# Side-chain choices in a minibinder against SdpR

The starting design is a helical minibinder of 76 residues that lays its first helix across the bacterial transcriptional repressor SdpR.

Target sequence: MERKDILKILKALGDDTRMQIFEMLRDGPLCACKILENLNISQPTLSHHMKILCDCKLVKATKDWKWMHYEIDCGILNVFLSFIGDTKCRR

Starting design: GKDEEKEIEMALHMAMEVAFPSETEEGADKIISEFVGAFPAKLALKYALKFRRENPLDERELFIINRIIRRLKAAQ

This is the structural model for those sequences.
């Protein structure tokens, strides 16, 4: 994962609404209607935020029959966390 | 640009998904109105027609997409 990819993830999470979406997804996949129920935003605004989260690869959209479920891509998240955590910080 | 077209496509798919389980005409109409108001009508109409053409739609889904198309045509 290159610095450019890391920056996309940081920019995606550097928004209050997108951080809230990420927090909801920590507990598993959700459909758009469930995400929207917990936010006071319009559907096109949610779509805009989801596109940003998906474009940086942090969130993946998976098809469940006809409709999409959104979930954190744990592979991408783990690579991102490994990049951030690769420091000499100690307890 | 291409990013706007992708945004319209994703927003349309999401609007269909959110409007479909709506148990009231009011709930579905809210979602439809939000989508129609969010994008340039001519460009959004292109993608609404594409969506209807390319996807196998049941009766409820056809009702929703045809209302979107009607509203977009009226907004031109």
């Amino acid at each position: 994962m290159e610095r450019k990819d890391i920056l996309k993830i940081l920019k995606a999470l550097g928004d209050d609404t997108r951080m809230q979406i990420f927090e909801m997804l920590r507990d598993g996949p959700l459909c758009a209607c469930k995400i929207l129920e917990n936010l006071n935003i319009s559907q096109p605004t949610l779509s805009h935020h989801m596109k940003i989260l998906c474009d940086c690869k942090l969130v993946k959209a998976t098809k469940d029959w006809k409709w999409m479920h959104y979930e954190i891509d744990c592979g991408i998240l783990n690579v991102f966390l490994s990049f951030i955590g690769d420091t000499k910080c100690r307890r | 640009g291409k990013d706007e077209e992708k945004e319209i496509e994703m927003a349309l798919h999401m609007a269909m998904e959110v409007a479909f389980p709506s148990e009231t005409e009011e709930g579905a109409d809210k979602i439809i109105s939000e989508f129609v108001g969010a994008f340039p009508a001519k460009l959004a109409l292109k993608y609404a027609l594409k969506f209807r053409r390319e996807n196998p739609l049941d009766e409820r889904e056809l009702f929703i997409i045809n209302r979107i198309i009607r509203r977009l045509k009226a907004a031109q």

All structures and effects described here come from computational predictions of the interface, and none is measured.

Along binder helix 1, E7 and M10 meet the target helix around K51, A11 sits by target Q43 and S47, and M14 reaches a largely nonpolar patch including target A32, L46 and M50. Farther along, binder E17 and F20 touch target W67. Binder helix 2 and the following loop cover target P44, while binder D58 and E61 form salt bridges with target K66. Every substitution below is in the binder.

## Around target Q43 and S47

What does F to N at position 35, in helix 2, do to the starting design?

Prediction: Predicted affinity decreases, and the starting design remains the running best. Binder F35 only grazes target Q43 and P44, yet with asparagine the complex cannot be modelled reliably. The ring may support the binder's own fold.

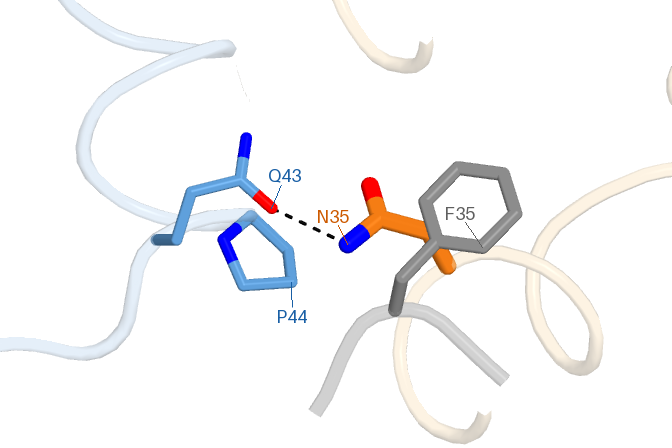
F to N at position 35 beside target Q43 and P44, with the old side chain gray, the new one orange and target residues blue. Throughout, dashed lines are the polar contacts of just the one model drawn; a bond that most other predictions lack is treated as absent in the text.

How does A to S at position 11, in helix 1, fare?

Prediction: Predicted affinity increases, making this design the running best. Binder A11 hydrogen-bonds to target Q43 and S47 through its backbone alone. Serine keeps the backbone bond to Q43 and reaches both residues with its hydroxyl. Gaining polar bonds for so little bulk seems to outweigh the lost contact between binder F39 and target P44.

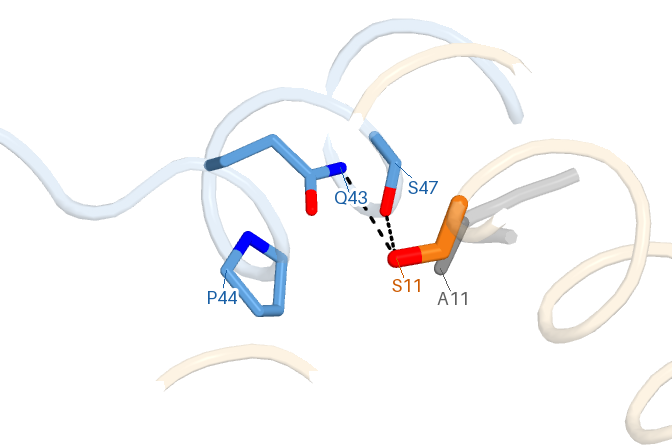
A to S at position 11, with target Q43, P44 and S47.

## The flanks near target W67 and K51

What follows from F to S at position 20, late in helix 1?

Prediction: Predicted affinity is about the same, so the running best keeps F20. Neither side chain holds a steady target contact here, and a new contact between binder P56 and target W65 brings no evident benefit.

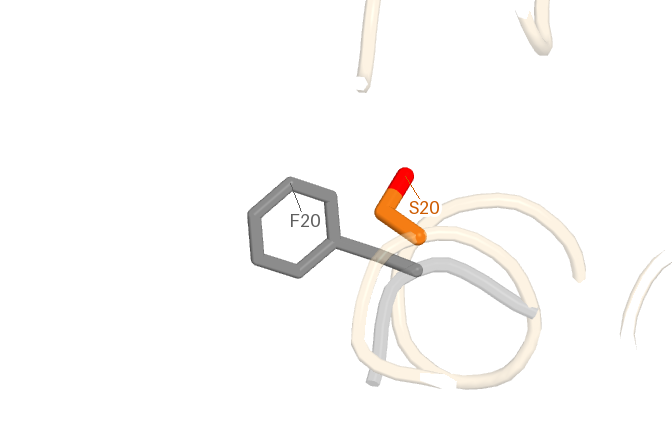
F to S at position 20, with no target residue close enough to draw.

What if helix 1 takes E to F at position 7 and H to E at position 13?

Prediction: The pair decreases predicted affinity and is dropped. Binder F7 lies against target S47, H48 and K51 but cannot make glutamate's hydrogen bond to H48. Position 13 stays peripheral, brushing target K66 before and M68 after. The missing bond is a plausible cause, though neither substitution is isolated.

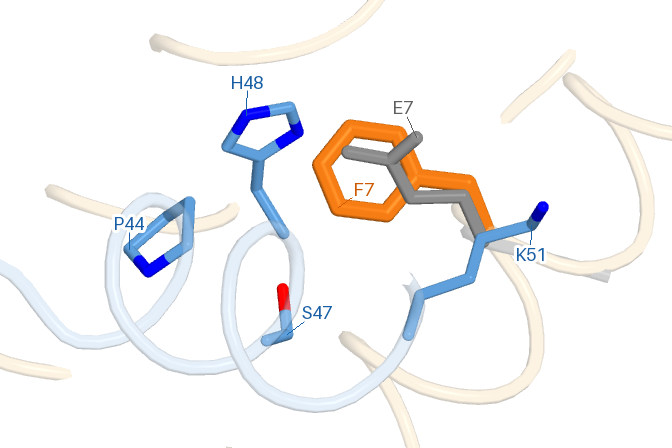
E to F at position 7, with target P44, S47, H48 and K51.

How does a design fare with E to F at position 17 in helix 1, plus I to T at position 31 and F to Y at position 35 in helix 2?

Prediction: Predicted affinity decreases sharply, and none is kept. In the running best, binder E17 rests on target W67, while I31 and F35 skim target Q43. The new design has no dependable placement. More polar side chains might disturb the packing of helix 2, but the ring at 17 could also be responsible.

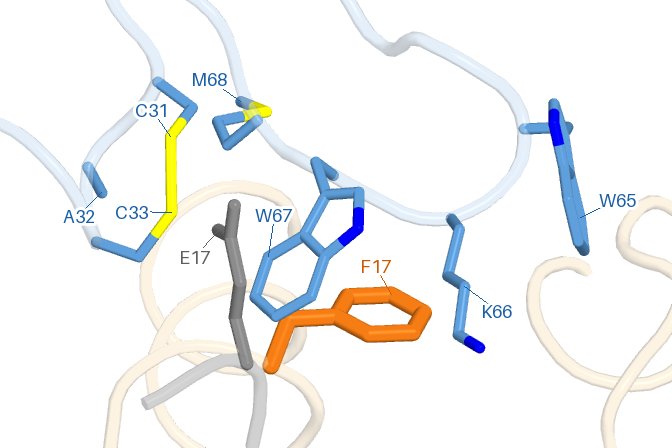
E to F at position 17, with nearby target residues including C33, W67 and M68.

What comes of D to T at position 3, early in helix 1?

Prediction: Predicted affinity decreases, so D3 stays. Aspartate forms a salt bridge with target K51, which neutral threonine hardly reaches. This suggests that a negative charge near that lysine is useful.

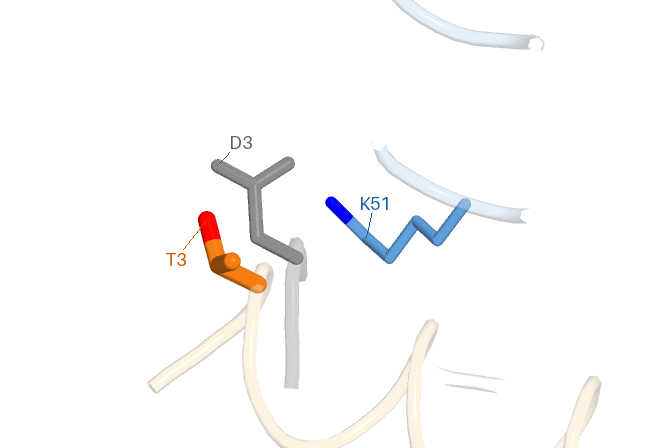
D to T at position 3, with target K51.

## The central face and its borders

What is the effect of A to L at position 38, in the loop after helix 2?

Prediction: There is a large decrease in predicted affinity, and alanine is retained. Binder A38 fits against target P44, whereas the leucine design finds no convincing position on the target. There is probably little room beyond a methyl group.

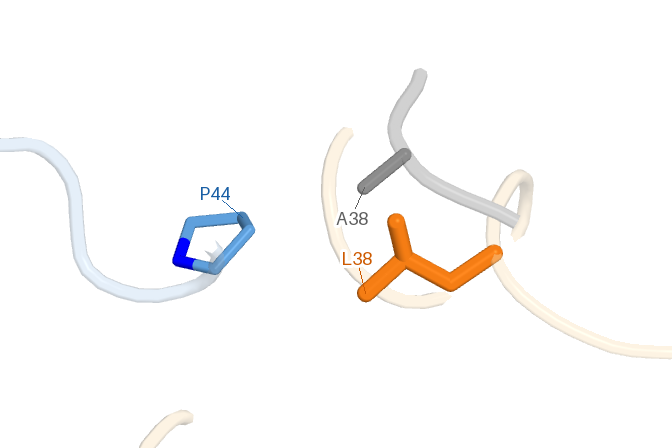
A to L at position 38, with target P44.

What about E to D at position 7 with M to Q at position 14, both in helix 1?

Prediction: Predicted affinity decreases steeply, leaving the running best unchanged. No reliable complex emerges. Shortening binder E7 could break its hydrogen bond to target H48, and glutamine would put a polar amide where M14 meets target A32, L46 and M50. Either could account for the loss.

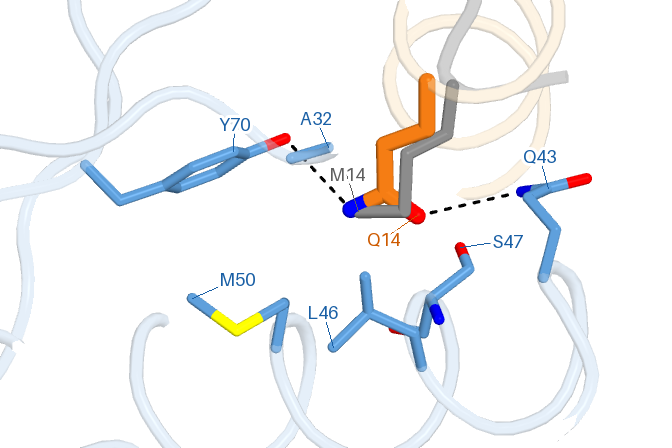
M to Q at position 14, with target A32, Q43, L46, S47, M50 and Y70.

How does E to L at position 17, in helix 1, compare?

Prediction: Predicted affinity holds roughly level, and E17 stays. Leucine trades contact with target W67 for K66 and M68, while binder S11 bonds to target S47 through its backbone instead of its hydroxyl. A charge at position 17 appears dispensable.

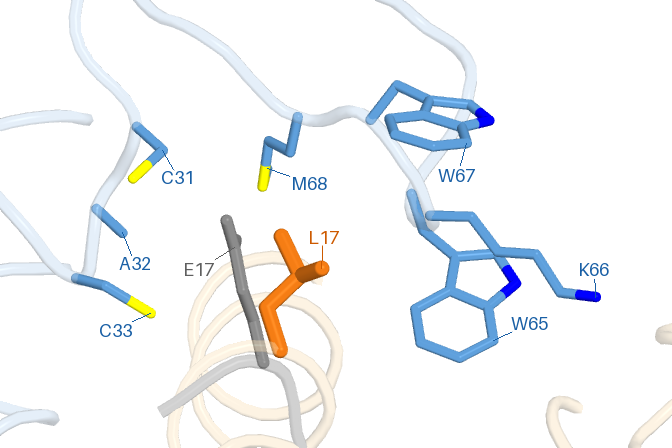
E to L at position 17, with nearby target residues including K66, W67 and M68.

What happens with S to Q at position 11, E to D at position 34 and P to Y at position 56, spanning helix 1, helix 2 and a loop?

Prediction: Together they greatly decrease predicted affinity and are set aside. The binder's placement becomes uncertain. In the running best, binder S11 hydrogen-bonds to target Q43 and S47, E34 to the backbone of target Q43, and the backbone of P56 to target K66. Such bonds depend on geometry, which any of these substitutions might upset.

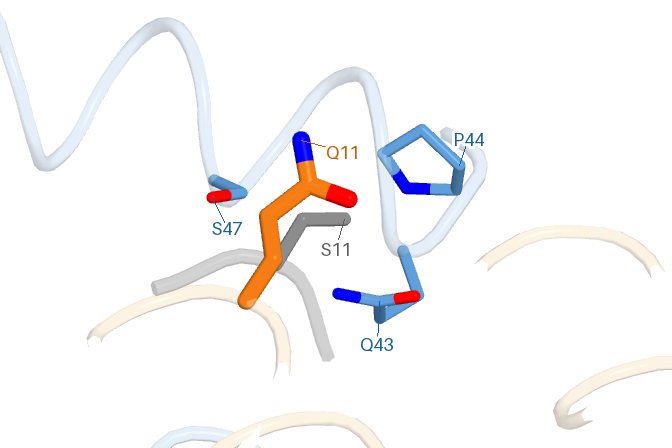
S to Q at position 11, with target Q43, P44 and S47.

What does M to F at position 14 do on its own?

Prediction: Predicted affinity decreases markedly, so methionine remains. Flexible M14 fits among target A32, Q43, L46, S47 and M50, but phenylalanine yields no trustworthy arrangement. Both are hydrophobic, so the ring's bulk and rigidity are the likely difficulty.

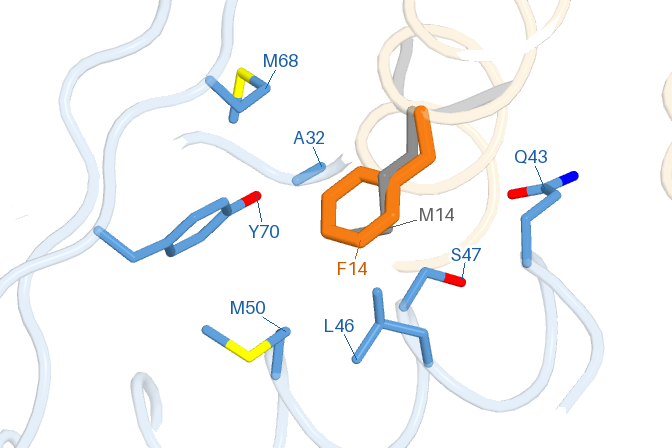
M to F at position 14, with nearby target residues including A32, L46, M50 and Y70.

Where does a design rank with M to L at position 10 in helix 1 and E to R at position 34 in helix 2?

Prediction: Predicted affinity decreases by a wide margin, and neither is kept. Binder M10 lies against target M50 and K51, and E34 against target S42 and P44, but their replacements cannot be placed with confidence. Arginine cannot accept glutamate's hydrogen bond from the target Q43 backbone, although leucine's different shape may also contribute.

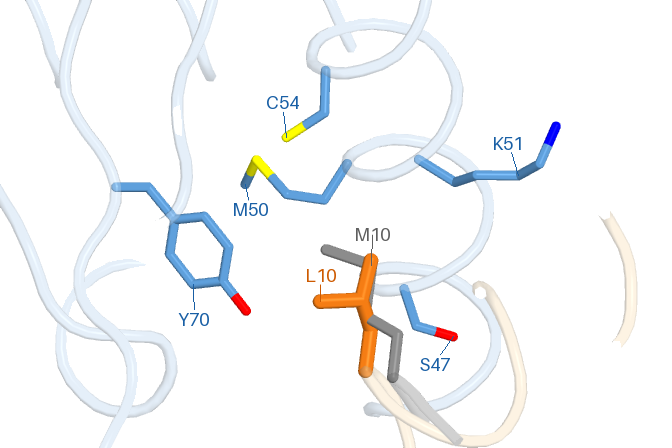
M to L at position 10, with target S47, M50, K51, C54 and Y70.

What results from D to N at position 3 and A to I at position 15 in helix 1, with E to I at position 34?

Prediction: A large decrease in predicted affinity leaves the running best as it is. The modelled complex is unreliable. Chemically, the design gives up the charge that pairs with target K51 and the carboxylate that bonds to target Q43, and adds bulk where binder A15 brushes that glutamine. These effects cannot be separated.

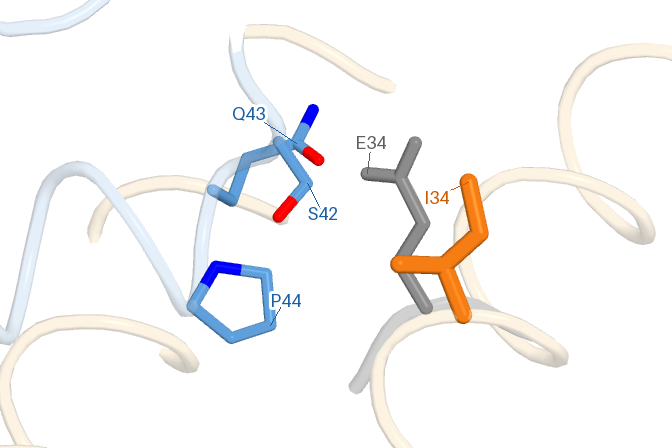
E to I at position 34, with target S42, Q43 and P44.

And S to F at position 11 alone?

Prediction: Predicted affinity decreases strongly, and serine stays. No well-defined complex is predicted. Phenylalanine lacks the hydroxyl that bonds to target Q43 and S47, but so does alanine, which is accommodated. Crowding is therefore the likelier explanation.

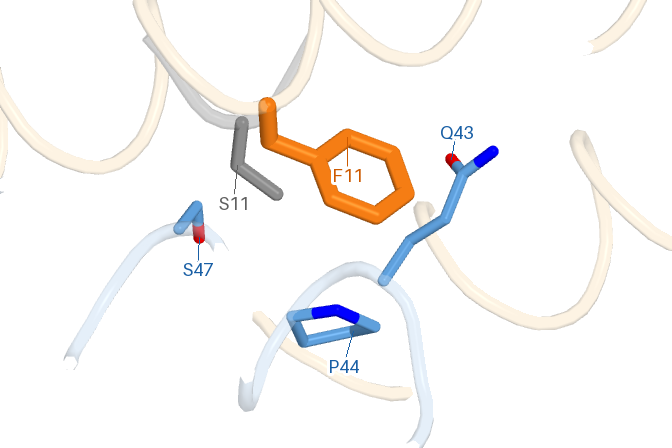
S to F at position 11, with target Q43, P44 and S47.

## The rim near target C33 and the periphery

What does P to K at position 21, at the end of helix 1, bring?

Prediction: Predicted affinity increases greatly, and this design becomes the running best. Proline has no lasting target contact, whereas lysine lies against target C33 and W67, and binder F39 regains target P44. Lysine's long hydrocarbon stem suits an aromatic surface, and removing proline may also let the helix end settle.

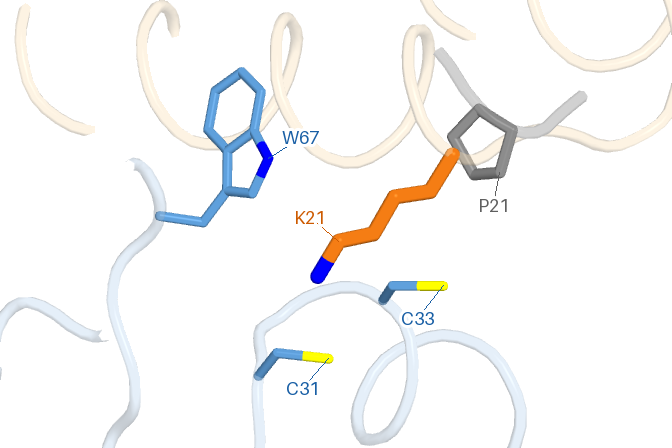
P to K at position 21, with target C31, C33 and W67.

How does F to E at position 63, in helix 4, turn out?

Prediction: Predicted affinity is essentially unchanged, and F63 is retained. Neither residue engages the target consistently. Binder M10 loses contact with target Y70 at no apparent cost.

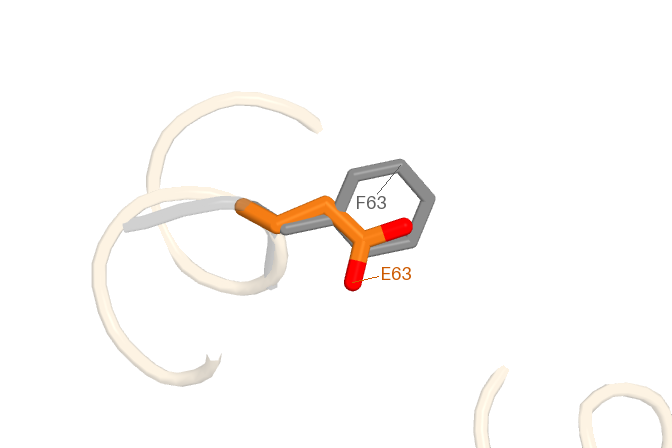
F to E at position 63, with no target residue within drawing range.

## Along helix 1, from target K51 to W67

What if K to E at position 6 and M to I at position 14, in helix 1, join F to Y at position 39 in the loop?

Prediction: The combination increases predicted affinity, and all three enter the running best. Binder K6 scarcely meets target K51, while E6 forms a salt bridge with it, although E6 and D3 now lie near the like charge of target D55. Binder I14 keeps target A32, Q43 and S47 but loses L46, M50 and Y70, and Y39 stays on target P44.

Elsewhere, binder A15 gains contact with target Q43, the P56 backbone bonds to target K66, and M10 leaves target Y70. The salt bridge may offset the lost packing, but no single substitution can be credited.

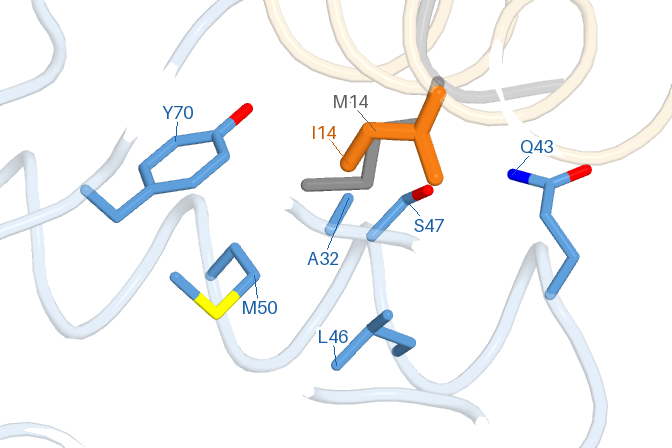
M to I at position 14, with target A32, Q43, L46, S47, M50 and Y70.

What do L to A at position 12 and F to L at position 20, both in helix 1, do together?

Prediction: Predicted affinity increases, and both join the running best. Position 12 makes no stable target contact either way, and leucine at 20 rests on target W67 as phenylalanine does. Binder H13 now touches target M68 and hydrogen-bonds to the target K66 backbone, while binder E17 bonds to the target M68 backbone. The helix may sit more snugly, through either substitution or both.

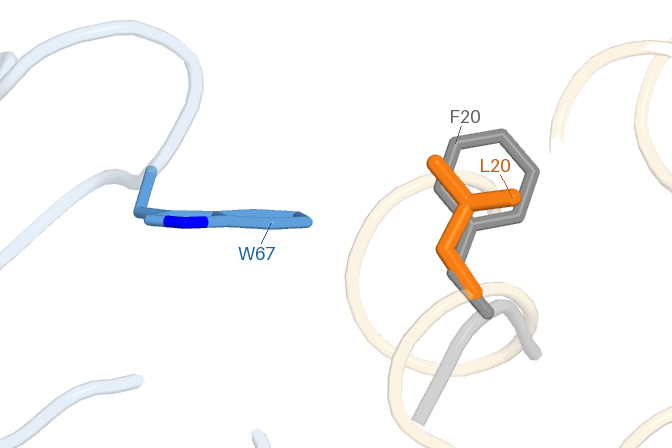
F to L at position 20, with target W67.

## The whole interface

This last design is the best overall, with a confidently modelled interface and far higher predicted affinity than the start. It carries E6, S11, A12, I14, L20, K21 and Y39.

Final design: GKDEEEEIEMSAHIAMEVALKSETEEGADKIISEFVGAYPAKLALKYALKFRRENPLDERELFIINRIIRRLKAAQ

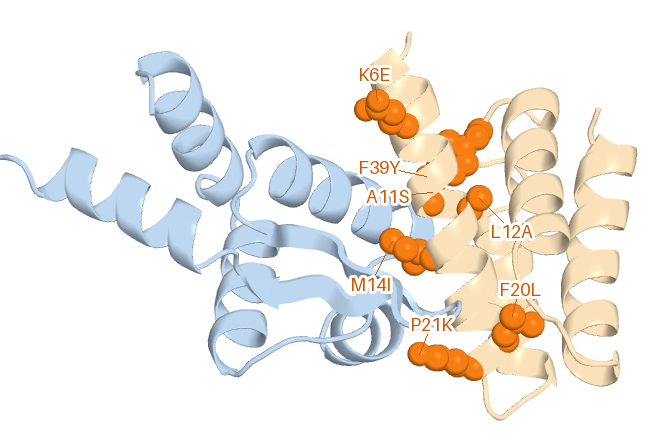
The final complex, with the target pale blue, the binder pale orange and side chains that differ from the start as orange spheres.

The predictions favor a binder whose first helix carries most of the interface. At its center they favor a small hydrogen-bonding serine at 11, facing target Q43 and S47, and a nonaromatic hydrophobic residue such as methionine or isoleucine at 14. Acidic residues at 3, 6 and 7 appear to suit target H48 and K51, despite nearby D55, with binder M10 covering target M50.

At the other end, lysine at 21 is strongly favored over proline beside target C33 and W67, while positions 17 and 20 allow some variety. Around target P44, the favored arrangement has alanine at binder position 38, an aromatic residue at 39 and glutamate at 34, although 34 and 39 change only alongside other positions.

The predictions argue against aromatic rings at 11 or 14, leucine at 38, asparagine at 35 and threonine at 3. Designs that replace binder E7 or E34 also have lower predicted affinity, so their hydrogen bonds are probably worth preserving.